Engineer: The target is small nuclear ribonucleoprotein associated homolog 13: MADDGVNPKAFPLADTNLSQKLMDLVQQAMNYKQLKKGANEATKTLNRGISEIIVMAADAEPLEILLHLPLLCEDKNVPYVFVRSKAALGRACGVTRPVIAASITQNEGSQLKSQIQKIKEDVEKLLI

The starting nanobody, with each chain numbered sequentially, is: QVQLQESGGGSVQAGGSLRLSCVASGSISDIFIMDWYRQAPGKQRELVAGIIDDGRTFYGDFVKGRFTISRDNAKNTVYLQMDSLKPEDTAVYYCAAITEDEGEETYIYWGHGTQVTVSS

Here is the predicted structure of the unmutated complex.
Amino acid sequence: MADDGVNPKAFPLADTNLSQKLMDLVQQAMNYKQLKKGANEATKTLNRGISEIIVMAADAEPLEILLHLPLLCEDKNVPYVFVRSKAALGRACGVTRPVIAASITQNEGSQLKSQIQKIKEDVEKLLI
Amino acid sequence: QVQLQESGGGSVQAGGSLRLSCVASGSISDIFIMDWYRQAPGKQRELVAGIIDDGRTFYGDFVKGRFTISRDNAKNTVYLQMDSLKPEDTAVYYCAAITEDEGEETYIYWGHGTQVTVSS
């Protein structure tokens, strides 16, 4: 009901609270060089086995440019989630243009490791 | 700009096989994924299979090992081998190409579609 106007194929969709946590994590991942931006780059991180979380924008036009990502994520057992706005995702990525997909990448020595793990658990609850 | 042309559709009996082809032309170096979608009358278009520029493939859940996507880079052609066909597979099958240009813009291009009809 609250998701009127969102393509139903953009599943799962983060609520407001999780979306803010995701935007904060994306921005920190960018600062720590643990972020890849774009659908092609996100695809590459999944193929290389280095992705922790895939974040996508539900307002990508057309959404079909992203629909391979959920399938790849399921194959690789990587959590994935949509947020409502490509503009907001772009700002979190530190760019002035919209971003339709981003990959938060693994780093064993990262200071973000526990924050990434907590958010992965929140995203995984949406995928049951 | 990318142009896509499907071929190989037709009518078969349940349990039969068909091989679809999709030839890409134009700015083909920008393509990072080639997909097959299908759409049955009154249904939403659904992703069937795709192949990434590094050769990795993925399939929609309903495929269950019955379809195989492959590519011949020399011919800029992607194939969909469809085995053990069921009446539920009856649809128009569309080839699609997903591109990313140097400005990091992502586009999708569609073929005109080819009809697959599976009779019981």

Analyst: All structures and binding changes here come from a computational model assessing predicted interfaces, not from measurement.

Engineer: What does R56K+F58S+Y107V+I108F do to the nanobody?

Analyst: Predicted affinity is far lower. Originally, CDR2's R56 hydrogen-bonds to target N47 and F58 rests on target H68 and L71. In CDR3, I108 covers target P62, E64 and I65, and Y107 grazes that same isoleucine. No reliable pose emerges, though serine plausibly leaves hydrophobic surface uncovered.

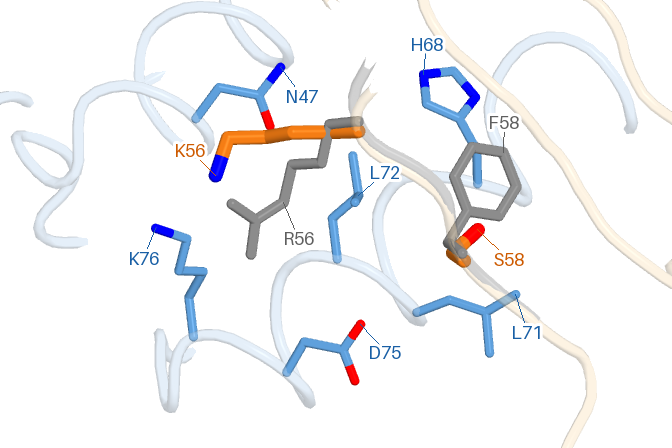
R56K+F58S is overlaid on the earlier pose near target N47, H68 and L71, with old side chains gray, new ones orange and target residues blue. Dashes in these pictures mark polar contacts in a single prediction; only those that persist from model to model count as bonds in the text.

Engineer: And T106W in CDR3?

Analyst: It ranks lower. The threonine sits against target I65, where tryptophan may be too bulky, but the variant's placement is uncertain.

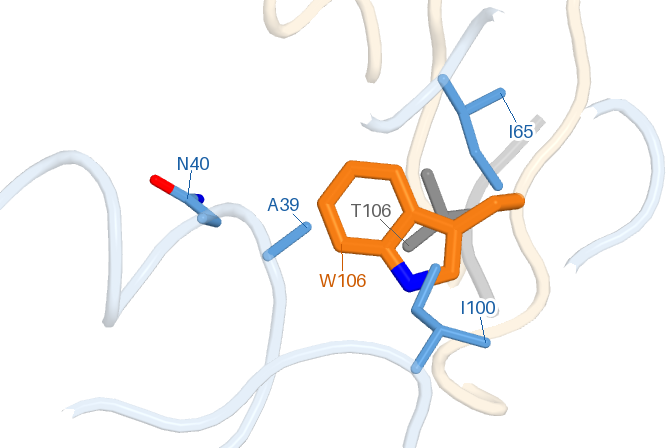
T106W is shown with target A39, N40, I65 and I100.

Engineer: How about F32L+D54F?

Analyst: The pair is predicted to diminish binding. CDR1's F32 lies against target A39 and N40, while CDR2's D54 hydrogen-bonds to target N47. A phenylalanine side chain cannot make that bond, but without a dependable pose, either substitution could be responsible.

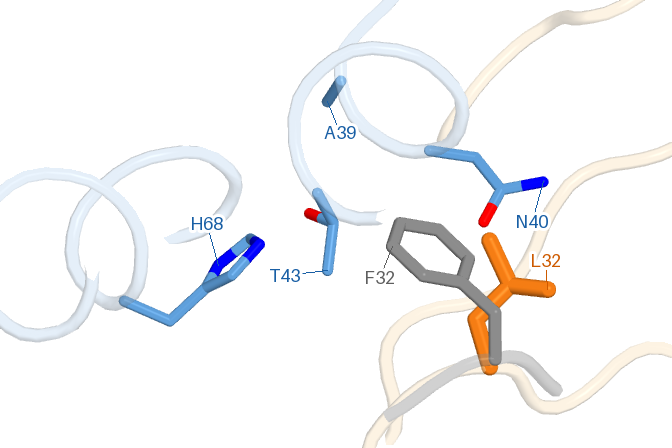
F32L appears beside target A39 and N40.

Engineer: What happens with F32W+I52S+F58V+E104D?

Analyst: Predicted affinity is lower, with no clear pose. Besides enlarging binder F32 and removing F58's ring, this shrinks CDR2's I52, which touches target T43 and L72, and shortens CDR3's E104, which forms a salt bridge with target R97. Reduced CDR2 packing may contribute.

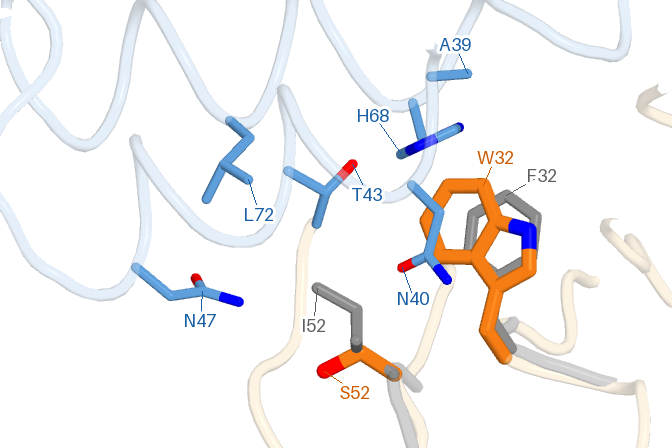
F32W+I52S is drawn with target A39, N40, T43 and L72.

Engineer: And I52F+I98L+E105P+T106I?

Analyst: That ranks lower too. In CDR3, I98 and T106 both meet target I65, while E105 has no consistent partner. A ring at binder position 52 might crowd the site, or proline might distort CDR3, but the new geometry is unresolved.

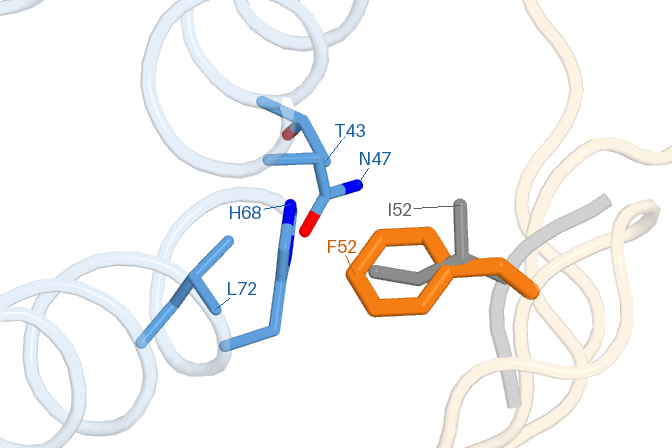
I52F is shown near target T43 and L72.

Engineer: How does F32P+I108M fare?

Analyst: It is predicted to diminish binding. Proline removes the ring from beside target A39 and N40 and constrains CDR1's backbone. Methionine replaces a branched side chain with a flexible one over target P62, E64 and I65. Either could loosen the fit, though the pose is too uncertain to tell.

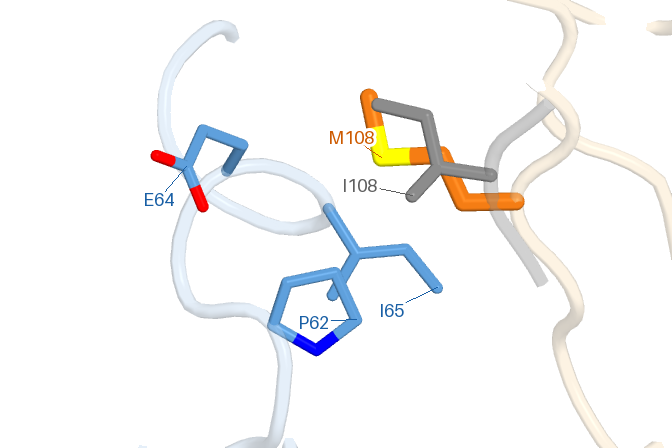
I108M appears with target P62, E64 and I65.

Engineer: What does I33V do in CDR1?

Analyst: It is predicted to boost binding greatly, replacing the starting design as the incumbent. Both side chains rest on target H68, so the contacts don't explain the gain. Valine, one carbon smaller and still branched, may fit more comfortably.

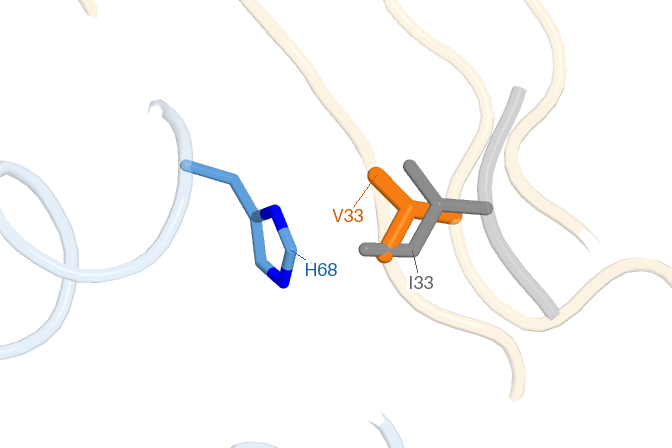
I33V is drawn beside target H68.

Engineer: With V33 carried forward, what about F32L+V33P+D54E+I98T?

Analyst: That ranks far lower, and the binder cannot be placed reliably. Both CDR1 anchors change, the acid that bonds to target N47 lengthens, and a polar threonine replaces the isoleucine against target I65. A distorted loop or poorer hydrophobic packing could each contribute.

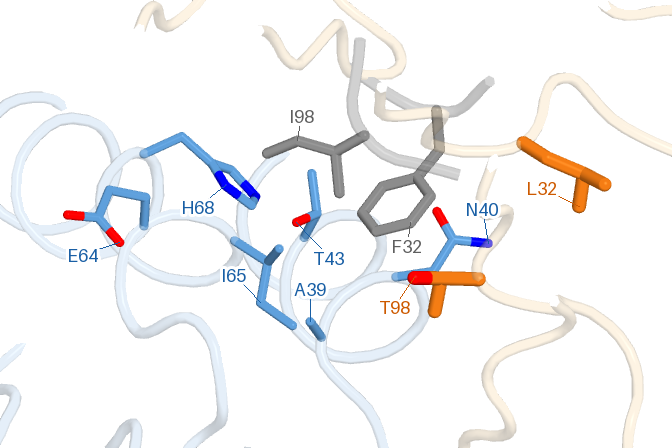
F32L+I98T is shown with target A39, N40 and I65.

Engineer: And F32N+D54Y+R56K+F58P?

Analyst: Predicted affinity is much lower. In the incumbent, D54 and R56 both hydrogen-bond to target N47, and F58 spreads over target H68, L71 and L72. This trial alters both bonding partners and removes the rings at binder positions 32 and 58. Lost packing is a plausible cause, although no trustworthy pose supports it.

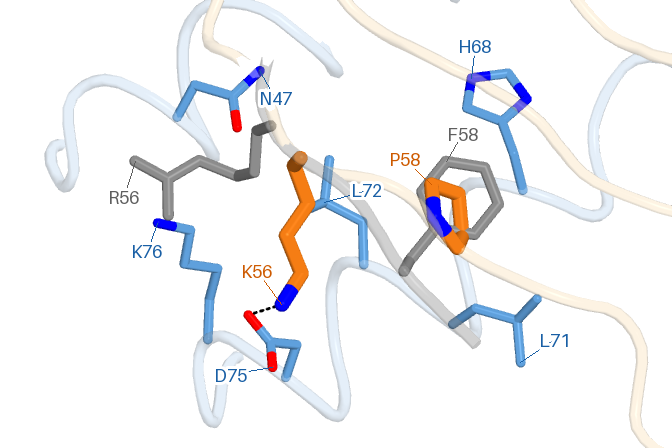
R56K+F58P appears near target N47, H68, L71, L72 and K76.

Engineer: What comes of F32I+Y59L+E100S+Y107V?

Analyst: The set is predicted to diminish binding sharply. Binder I32 still touches target N40 but loses A39. CDR3's S100 also meets target N40, without the hydrogen bond that glutamate made. CDR2's L59 and CDR3's V107 only brush target L71 and I65, respectively, as the tyrosines did. Elsewhere, binder R56 loses its bond to target N47, and binder T106 its packing against target I100. The shorter side chains at 32 and 100 may hold this helix less well, though neither is tested alone.

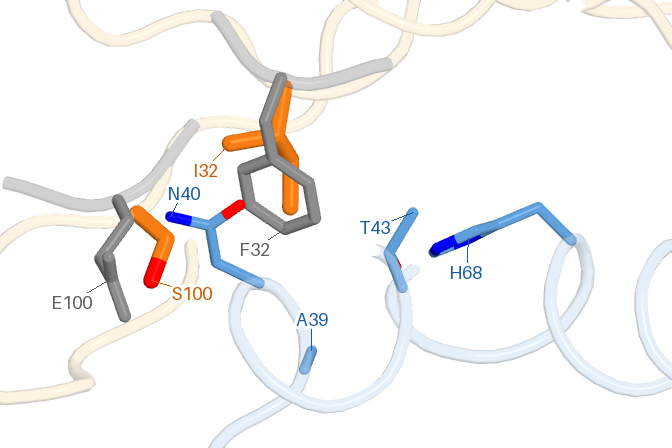
F32I+E100S is drawn with target A39 and N40.

Engineer: How about T106S alone?

Analyst: Predicted affinity is essentially unchanged, so the incumbent stays. Threonine presses against target I65 and I100, whereas serine only skims them and target A39. The packing supplied by threonine's methyl group seems to matter little.

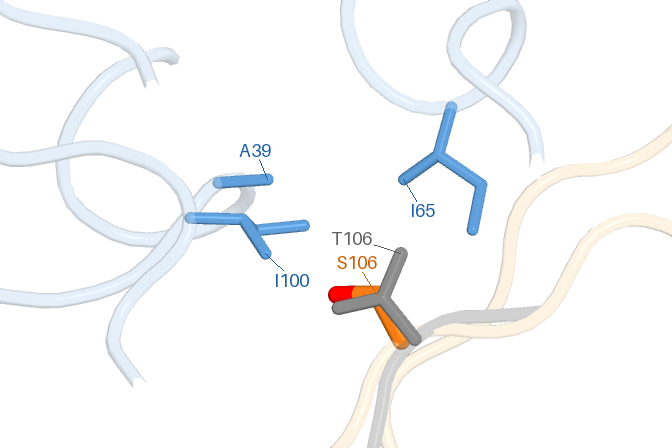
T106S is shown beside target A39, I65 and I100.

Engineer: What does F32S+I52G+Y107F+I108S do?

Analyst: It ranks far lower, with no settled pose. Y107F only removes a peripheral hydroxyl, but the other substitutions strip hydrophobic bulk that lay against target A39 and N40, T43 and N47, and P62, E64 and I65. Serine and glycine probably cannot fill those spaces.

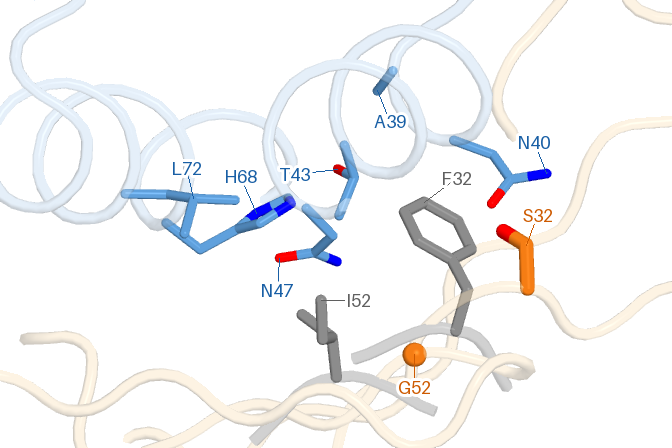
F32S+I52G appears with target A39, N40, T43 and N47.

Engineer: And F32M+R56Y+F58I+I98P?

Analyst: Predicted affinity is far lower, and the binder shifts position. Its M32 meets target N40, T43 and K44, leaving A39. Binder Y56 lacks the bond to target N47 and only grazes target L72 and D75. Binder I58 keeps target L71 but loses H68 and L72, while binder P98 still touches target I65. The binder also loses L47's packing on target L67, E100's hydrogen bond to target N40 and E104's salt bridge with target R97, so the disruption appears to spread beyond the substituted sites.

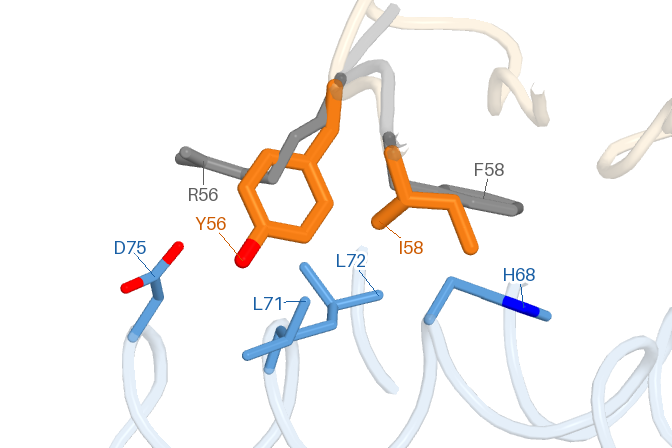
R56Y+F58I is shown near target H68, L71, L72 and D75, with the old binder overlaid on the new pose.

Engineer: What happens with F58Y+I98L+G103Y+E104Q?

Analyst: It ranks higher and becomes the incumbent. Binder Y58 keeps a ring on target H68, L71 and L72, and binder L98 stays against target I65. In CDR3, Y103 brushes target R97 where glycine had no lasting contact, and Q104 trades the salt bridge with that arginine for a hydrogen bond. Binder R56 gains packing on target L72, while binder T106 loses it on target I100. Preserving aromatic and aliphatic character probably keeps the fit intact, but no single substitution can take the credit.

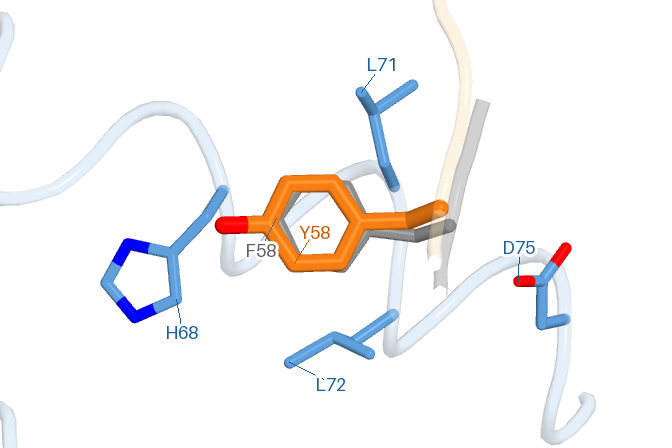
F58Y is drawn with target H68, L71, L72 and D75.

Engineer: On that background, what does E105Q do?

Analyst: It ranks about the same and is not kept. The CDR3 glutamate has no regular partner, and glutamine only just reaches target R97 and P98. Charge at this edge of the interface seems unimportant.

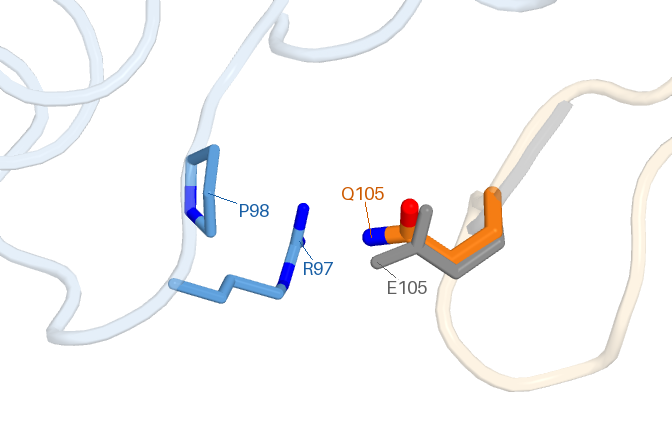
E105Q appears beside target R97 and P98.

Engineer: How about F32A+Y58F+Y59F+I108M?

Analyst: Together they are predicted to diminish binding greatly, leaving the pose uncertain. Y58F restores a ring that previously met the same target residues, and binder Y59 only skims target L71. That makes the lost ring against target A39 and N40, or methionine over target P62, E64 and I65, the likelier cause.

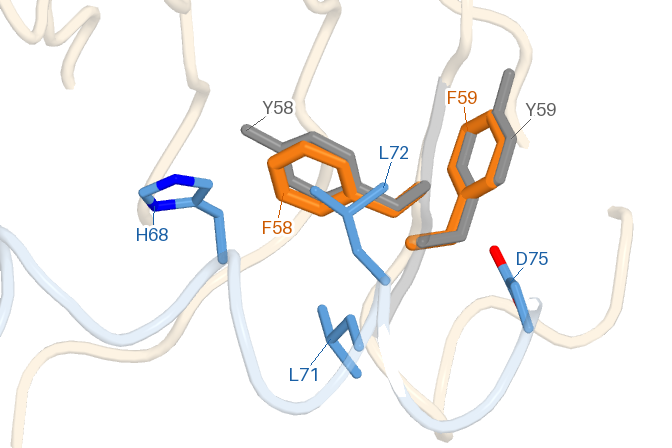
Y58F+Y59F is overlaid on the earlier pose near target H68, L71 and L72.

Engineer: And I52T+R56G in CDR2?

Analyst: Predicted affinity is higher, making this the incumbent. Binder T52 retains packing on target T43 and hydrogen-bonds to target N47, taking over that role from R56, whose glycine replacement hardly reaches it. Removing the arginine sacrifices packing on target L72 and K76, but may relieve repulsion from that lysine. Binder D53 also gains a salt bridge with target K44, and binder D54 now rests against target N47. The two substitutions' shares cannot be separated.

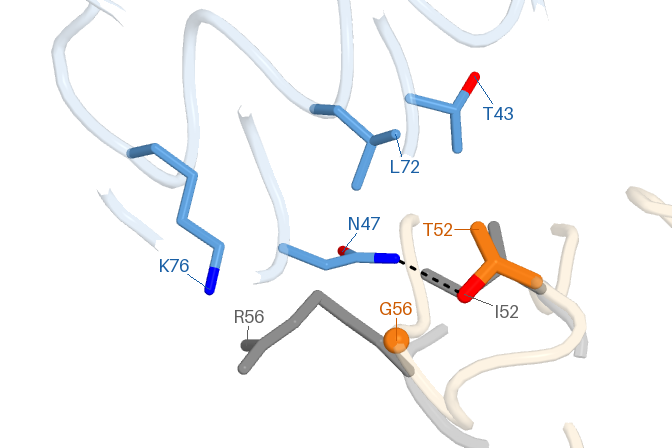
I52T+R56G is shown with target T43, N47, L72 and K76.

Engineer: Which design ranks highest overall?

Analyst: The one carrying I33V+I52T+R56G+F58Y+I98L+G103Y+E104Q, which ranks far higher than the start and has a confidently predicted interface: QVQLQESGGGSVQAGGSLRLSCVASGSISDIFVMDWYRQAPGKQRELVAGITDDGGTYYGDFVKGRFTISRDNAKNTVYLQMDSLKPEDTAVYYCAALTEDEYQETYIYWGHGTQVTVSS

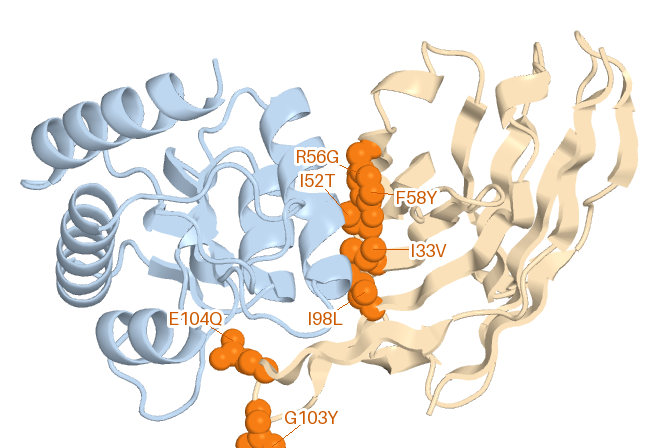
The final complex shows the target in pale blue and the binder in pale orange, with side chains that differ from the start as orange spheres.

Engineer: What does this target want from a binder?

Analyst: The predictions favor close hydrophobic packing along its helices. On the binder, that means valine at 33 against target H68, an aromatic ring at 58 over target H68, L71 and L72, and branched aliphatic side chains at 98 and 108 around target I65. Phenylalanine at 32 seems worth keeping against target A39 and N40, since every variant replacing it ranks lower, although always alongside other substitutions. The framework contributes too, with Y37 and W110 on target E64, L47 on target L67, H68 and L71, and a backbone hydrogen bond between R45 and target K9.

Around that packing, the predictions favor matched polar partners: binder T52 for target N47, binder D53 for target K44, binder E100 for target N40, and binder Q104 for target R97 and the backbone of target K37. Serine at binder position 106 and glutamine at 105 are tolerated. Tryptophan at 106 is disfavored, and the combined substitutions suggest, less firmly, avoiding loop prolines, loss of the ring at 58, and a positive charge at 56 beside target K76.